Nanobody substitutions against a CPCC domain protein

The target is a cysteine-rich CPCC domain-containing protein from Spirosomataceae.

Target sequence: MTKYTCPCCGYRTMDLGPGHYEICPVCFWEDDPIQKQNPNYDGGANKVSLRAGQQNFINFGACEEDMRVYTRPPNNEELRDVDWRQLN

Starting nanobody, numbered sequentially rather than by an antibody scheme: QVQLQESGGGLVQAGDSLRLSCTTSGSTVSDYRMGWFRQAPGEEREFGASINRSGNTMYADSVKGRFTISRDNAKNTVYLQMNSLKAEDTAVYYCAASKSGGKPYAELYDYWGQGTQVTVSS

Predicted starting complex, target first:
Amino acid sequence: MTKYTCPCCGYRTMDLGPGHYEICPVCFWEDDPIQKQNPNYDGGANKVSLRAGQQNFINFGACEEDMRVYTRPPNNEELRDVDWRQLN
Amino acid sequence: QVQLQESGGGLVQAGDSLRLSCTTSGSTVSDYRMGWFRQAPGEEREFGASINRSGNTMYADSVKGRFTISRDNAKNTVYLQMNSLKAEDTAVYYCAASKSGGKPYAELYDYWGQGTQVTVSS
């Protein structure tokens, strides 16, 4: 089965399709469908918007600073999705 | 609205096990992220464990490996199995529910039970 792409970090880490509130093990983003549809919205399952979470992952490897203790690097099977792009 | 009622607290000795239960009413437990928090006297409420709507679990480092959160949707109940209890686990344990957020951040949980006391004697 093909893993789904985490919208925050771009790695293929998700067992469930979009919008099932699954937590990405790499960046710890919780896949909130409202925040996916509204990338500037920071009032959902995550303390930051999707757009901010993407930048946070680039900056320090987690969607939120306080989540750094829960994250891990992607493993060899969790490939970066070549079609994933950071939101502007 | 969902109402939460904890049970299963009590006085035990270090090394013992306890199982806490949190029964939901007014809504279906599977519609929520469910969490267990605890509060010792004079301290802020501390995250213990959570289980999200898809069944993924999360634990505080202080309880990882000793506590297990689980959910029984047929009984509208969330459990916290607490093994190898220590005096430091003494606290009031609260069940909490969130529709949209609620990682280890207590302020993102919308509904709370009244709490159940767990006391671990050394």

All structures and outcomes here come from computational predictions assessed at the interface, not from measurements.

The first trial, G101R, replaces a CDR3 glycine that grazes target Gly44 and Ala45. The variant ranks far lower than the starting baseline and has no reliable pose. The site may lack room for arginine, or the loop may need glycine's flexibility.

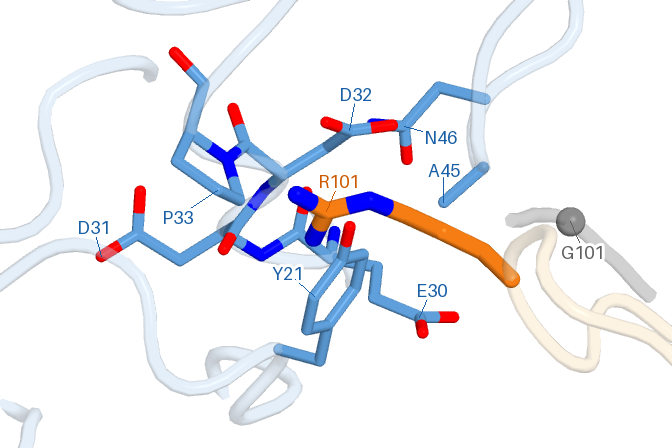
G101R laid onto the earlier pose near target Glu30 and Ala45, with the old residue gray, the new one orange and target residues blue. Throughout, dashed lines are the polar contacts of just the one model drawn; the discussion ignores those that don't recur across predictions.

N52S+S54A+M58A alters CDR2, where Asn52 hydrogen-bonds to the backbone of target Tyr21, Ser54 makes only glancing contact, and Met58 rests on target Phe28 and Tyr70. A weaker binder is expected. Its placement is uncertain, though shorter side chains plausibly sacrifice bonding or packing.

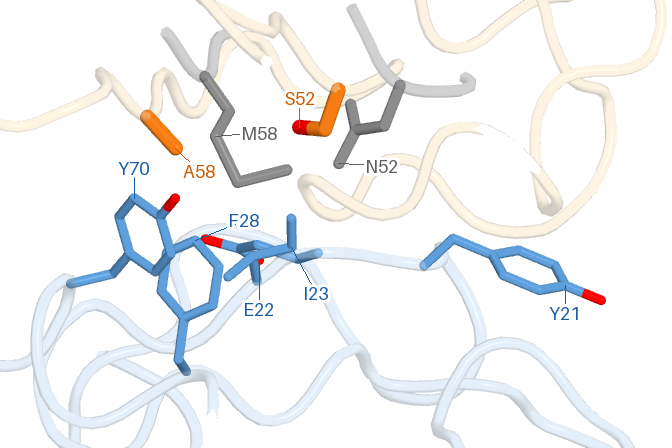
N52S+M58A beside target Tyr21, Phe28 and Tyr70.

N56K changes a CDR2 asparagine that brushes target Glu22 and Ile23. It ranks lower. No dependable pose emerges to explain why, but the nearby glutamate is apparently not enough to make lysine useful.

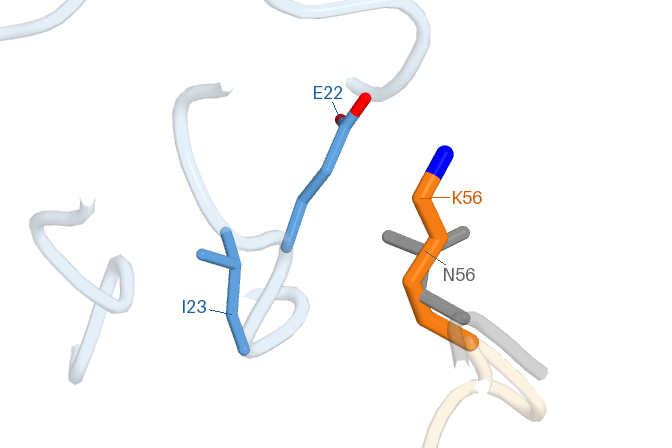
N56K near target Glu22 and Ile23.

Y105Q replaces a CDR3 tyrosine that lies against target Lys47, Asp66 and Met67 and hydrogen-bonds to Glu64. Predicted binding is weaker, and the pose is unresolved. Glutamine can form hydrogen bonds but probably cannot replace the ring's broad packing surface.

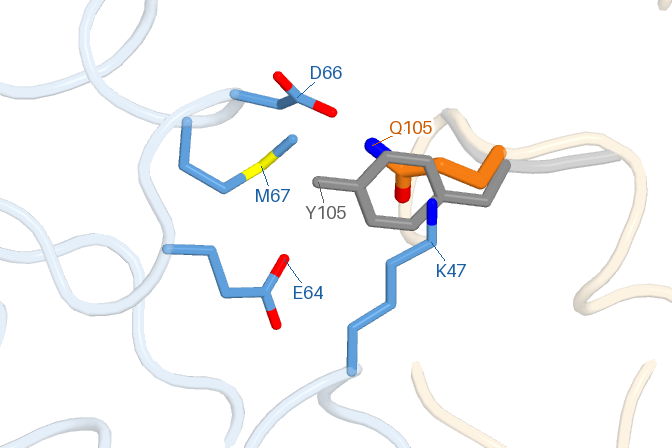
Y105Q laid onto the earlier pose among target Lys47, Glu64, Asp66 and Met67.

R33H exchanges the CDR1 arginine that forms a salt bridge with target Glu30. This design ranks far higher and becomes the baseline. His33 packs against target Tyr21, while binder Asn52 gains a hydrogen bond to target Glu30. Binder Ser54 and Asn56 now bond to the target backbone at Tyr21 and Ile23, although Met58 leaves target Tyr70. The compact ring seems to let CDR2 settle into a polar network worth more than the salt bridge.

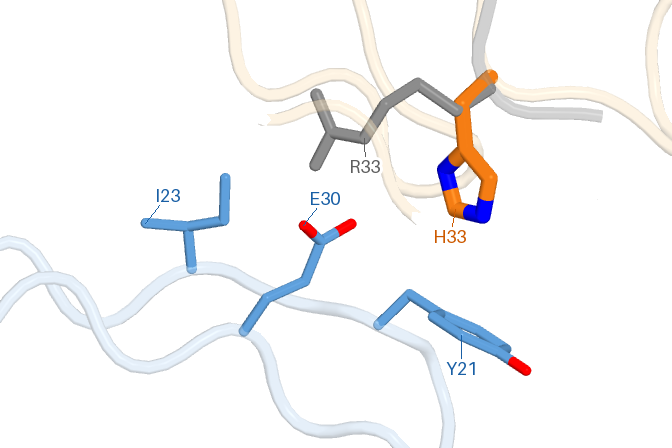
R33H with target Tyr21, Ile23 and Glu30.

N56L+S100G+G101S alters Asn56, bonded to target Ile23; Ser100, paired backbone to backbone with target Ala45; and the lightly engaged Gly101. The result ranks far below the baseline. The pose shifts, with Leu56 meeting target Leu16 and Glu22 and Ser101 bonding to target Glu30. Binder Asn52, Ser54 and position 56 lose their recently gained hydrogen bonds, which the new contacts probably fail to repay.

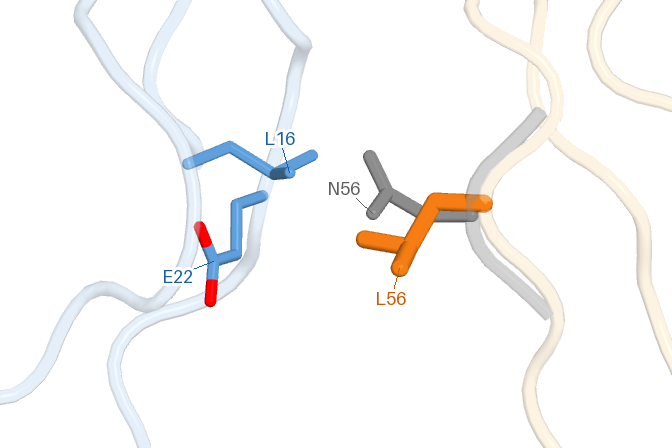
N56L near target Leu16 and Glu22, with the old binder laid onto the new pose.

N56D+M58I+S100R+K103R revisits Asn56 and Ser100, both bonded to the target backbone. It also changes Met58, which lies on target Ile23 and Phe28, and Lys103, which engages target Phe28, Asn46, Glu64 and Met67. The combination is expected to be a stronger binder, and all four substitutions carry forward. Asp56 and Arg100 keep the backbone bonds, Ile58 adds packing with target Tyr70, and Arg103 forms salt bridges with both target Glu30 and Glu64. Some packing is lost elsewhere. Arginine's broad charged group may suit this acidic pair, but no substitution is tested alone.

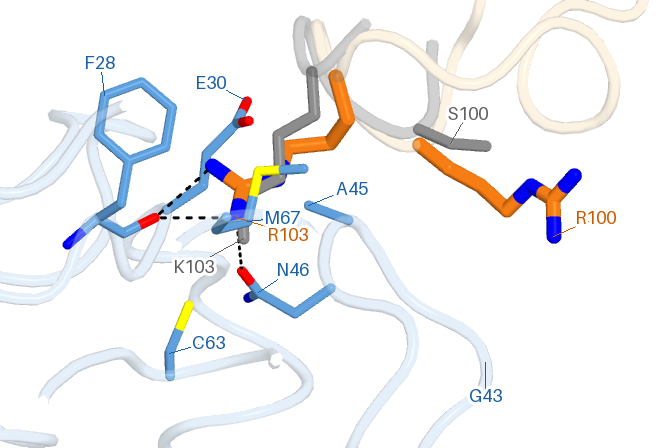
S100R+K103R with target Phe28, Glu30, Ala45 and Asn46.

In S54G+R100M+Y105P, the outgoing serine and arginine bond to the target backbone at Tyr21 and Ala45, and the tyrosine contacts target Lys47, Glu64 and Met67. The design ranks far lower. Gly54 has no stable contact, Met100 packs against target Gly44 without the backbone bond, and Pro105 keeps only target Met67. Lost hydrogen bonds in both loops are a likely cause.

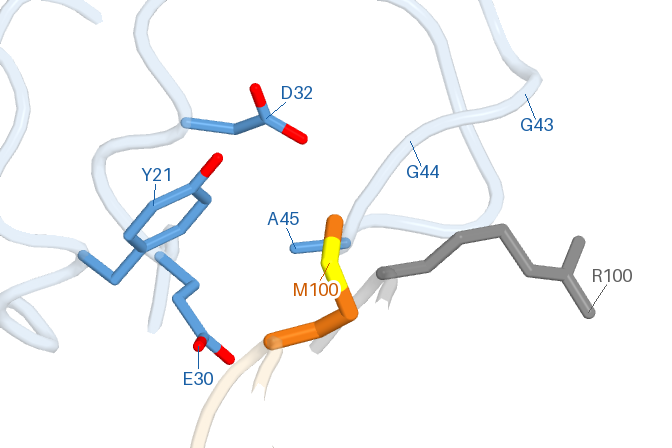
R100M near target Gly43, Gly44 and Ala45.

H33R+N52Y+P104F+Y105G changes His33 and Asn52, which both engage target Tyr21, along with Pro104 and Tyr105, which both cover target Met67. A much weaker binder is predicted, with no trustworthy placement. Restoring Arg33 and removing the Tyr105 ring probably contribute, given the earlier single substitutions.

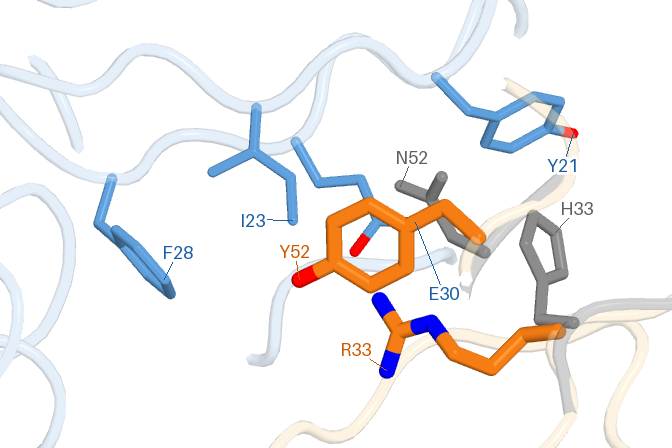
H33R+N52Y laid onto the earlier pose beside target Tyr21 and Glu30.

N52S+D56E+Y59L+R100A replaces Asn52, Asp56 and Arg100, bonded respectively to the target backbone at Tyr21, Ile23 and Ala45, plus Tyr59, which skims target Tyr70. It falls far below the baseline. The pose is uncertain, but changing side-chain length at binder positions 52 and 56 could misplace their hydrogen-bonding groups.

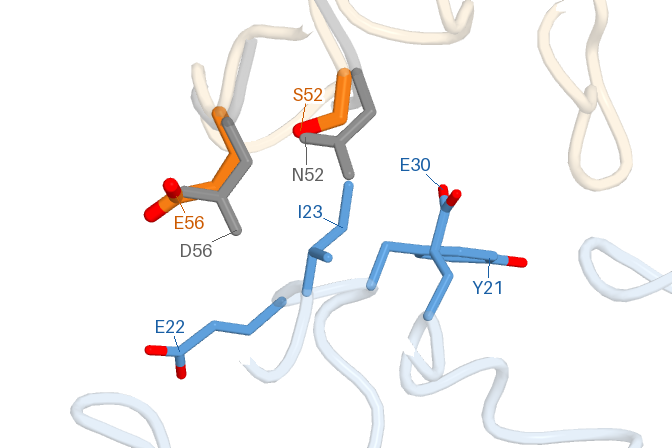
N52S+D56E laid onto the earlier pose near target Tyr21, Ile23 and Glu30.

G101E acts on the glycine that now lightly touches target Glu30 and Ala45. It ranks far lower and cannot be placed reliably. Repulsion from target Glu30 is possible, but arginine also fares badly here, so crowding or backbone geometry is the more consistent explanation.

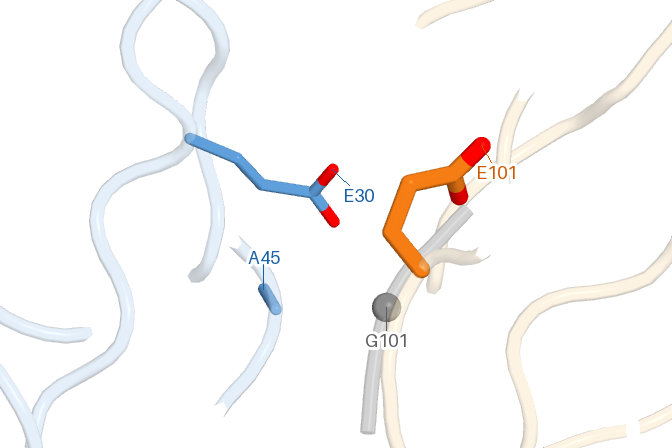
G101E laid onto the earlier pose by target Glu30 and Ala45.

S54A+P104M+L108Y changes Ser54, bonded to the backbone of target Tyr21; Pro104, resting on target Met67 and Tyr70; and Leu108, scarcely reaching target Gly44 and Ala45. The variant ranks higher and becomes the baseline. Ala54 packs against target Glu22, and Met104 against target Met67. Tyr108 bonds to the backbone of target Ala45 and lies on Ala45 and Lys47, while binder Arg100 gains bonds to the target backbone at Gly43 and Gly44. A fuller grip on this glycine-rich loop may explain the gain, though the substitutions' effects cannot be separated.

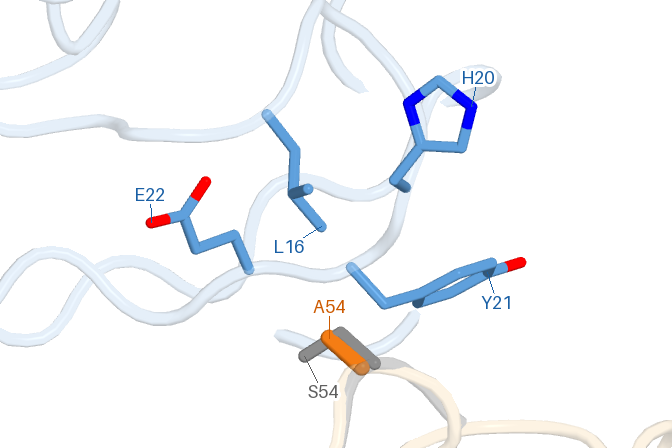
S54A with target Leu16, His20, Tyr21 and Glu22.

A54Y+R103K+Y108H replaces the alanine on target Glu22, the arginine bridging target Glu30 and Glu64, and the tyrosine on target Ala45 and Lys47. Binding is expected to be much weaker. Without a credible pose, crowding at binder position 54 and reduced reach at 103 and 108 remain conjectures.

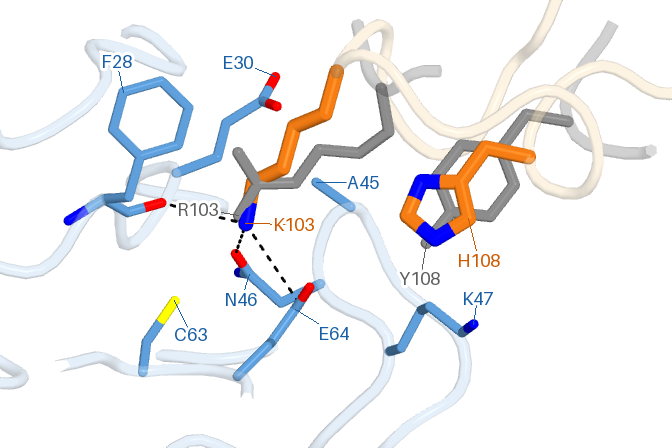
R103K+Y108H among target Glu30, Ala45, Lys47 and Glu64.

D56R+R100S+E107T+Y108F alters Asp56 on target Ile23, Glu107 in its salt bridge with target Lys47, and Arg100 and Tyr108 on the target's glycine-rich loop. The design ranks far lower. It adopts a different pose, with Arg56 pairing with target Glu64 and the three new CDR3 residues moving toward target Leu16 and Glu22. Removing several polar anchors together probably undermines the previous orientation.

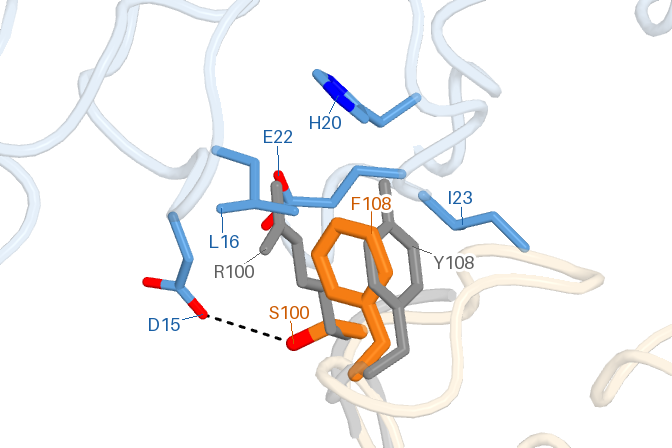
R100S+Y108F near target Asp15, Leu16 and Glu22, with the old binder laid onto the new pose.

N52S+R100S+Y108L replaces Asn52, bonded to target Tyr21 and Glu30, and the arginine and tyrosine that hold the target backbone from Gly43 to Ala45. A much weaker binder is expected. Both serines make only marginal contact, and Leu108 touches target Ala45 without a hydrogen bond. Binder His33 gains a bond to target Glu30, apparently too little to offset the shorter side chains.

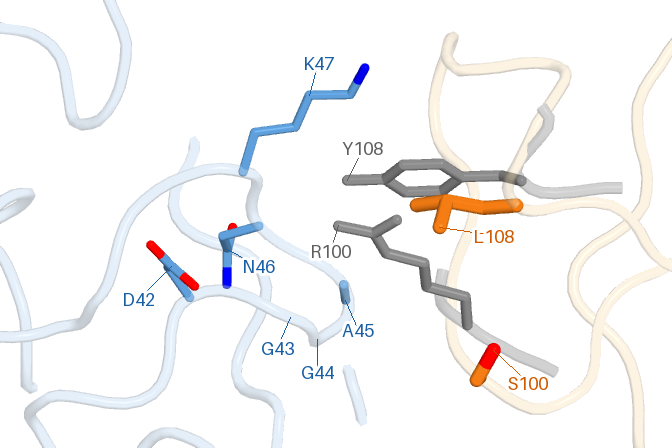
R100S+Y108L along the target loop from Asp42 to Lys47.

Y59R+G101S+Y105V changes Tyr59, grazing target Tyr70; Gly101, close to target Glu30 and Ala45; and Tyr105, which covers target Lys47, Asp66 and Met67 and now hydrogen-bonds to Asp66. It ranks far lower, with no clear pose. The cause is unresolved, although binder positions 101 and 105 are each sensitive when changed alone.

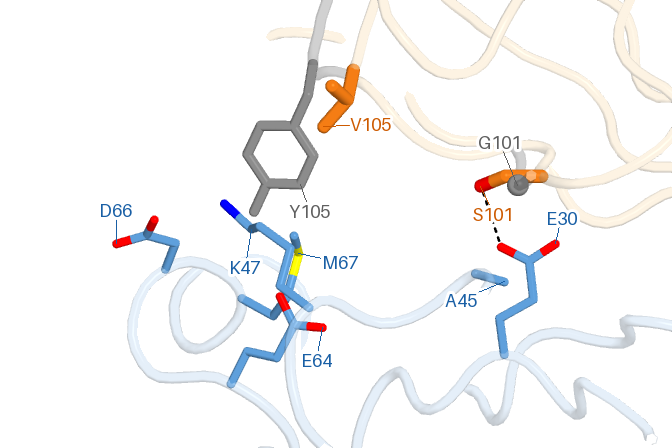
G101S+Y105V with target Glu30, Ala45, Lys47, Asp66 and Met67.

The best design combines R33H+S54A+N56D+M58I+S100R+K103R+P104M+L108Y. It ranks far higher than the start, and its interface is predicted with confidence.

Final sequence: QVQLQESGGGLVQAGDSLRLSCTTSGSTVSDYHMGWFRQAPGEEREFGASINRAGDTIYADSVKGRFTISRDNAKNTVYLQMNSLKAEDTAVYYCAASKRGGRMYAEYYDYWGQGTQVTVSS

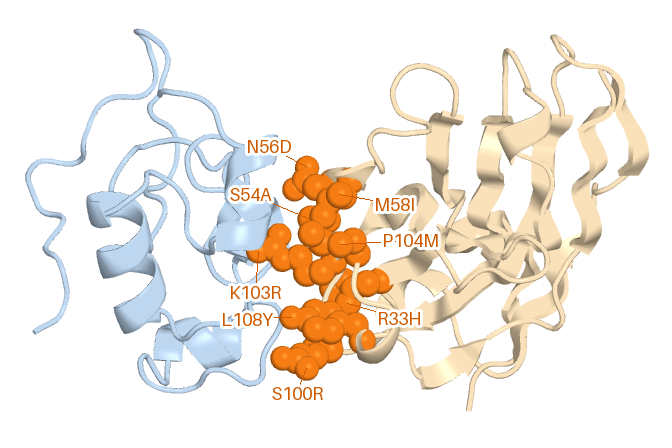
The whole final complex, with the target pale blue, the binder pale orange and side chains that differ from the start as orange spheres.

Along the target's Tyr21 to Ile23 strand, the predictions favor compact binder residues: His33 for ring packing, Asn52 and Asp56 for hydrogen bonds to the backbone, and a small Ala54. Only the histidine's benefit is shown in isolation. Nearby, hydrophobic binder Ile58 covers target Phe28 and Tyr70.

In CDR3, they favor Arg103 between target Glu30 and Glu64, with the long hydrogen-bond donors Arg100 and Tyr108 reaching the target backbone from Gly43 to Ala45. Binder Met104 and the Tyr105 ring cover target Met67, and acidic Glu107 pairs with target Lys47. The predictions argue against replacing binder Gly101 or Tyr105, restoring Arg33, or placing a long basic residue at position 56. Shortening binder Asn52, Arg100 or Tyr108 is also disfavored, though that evidence comes only from combined substitutions.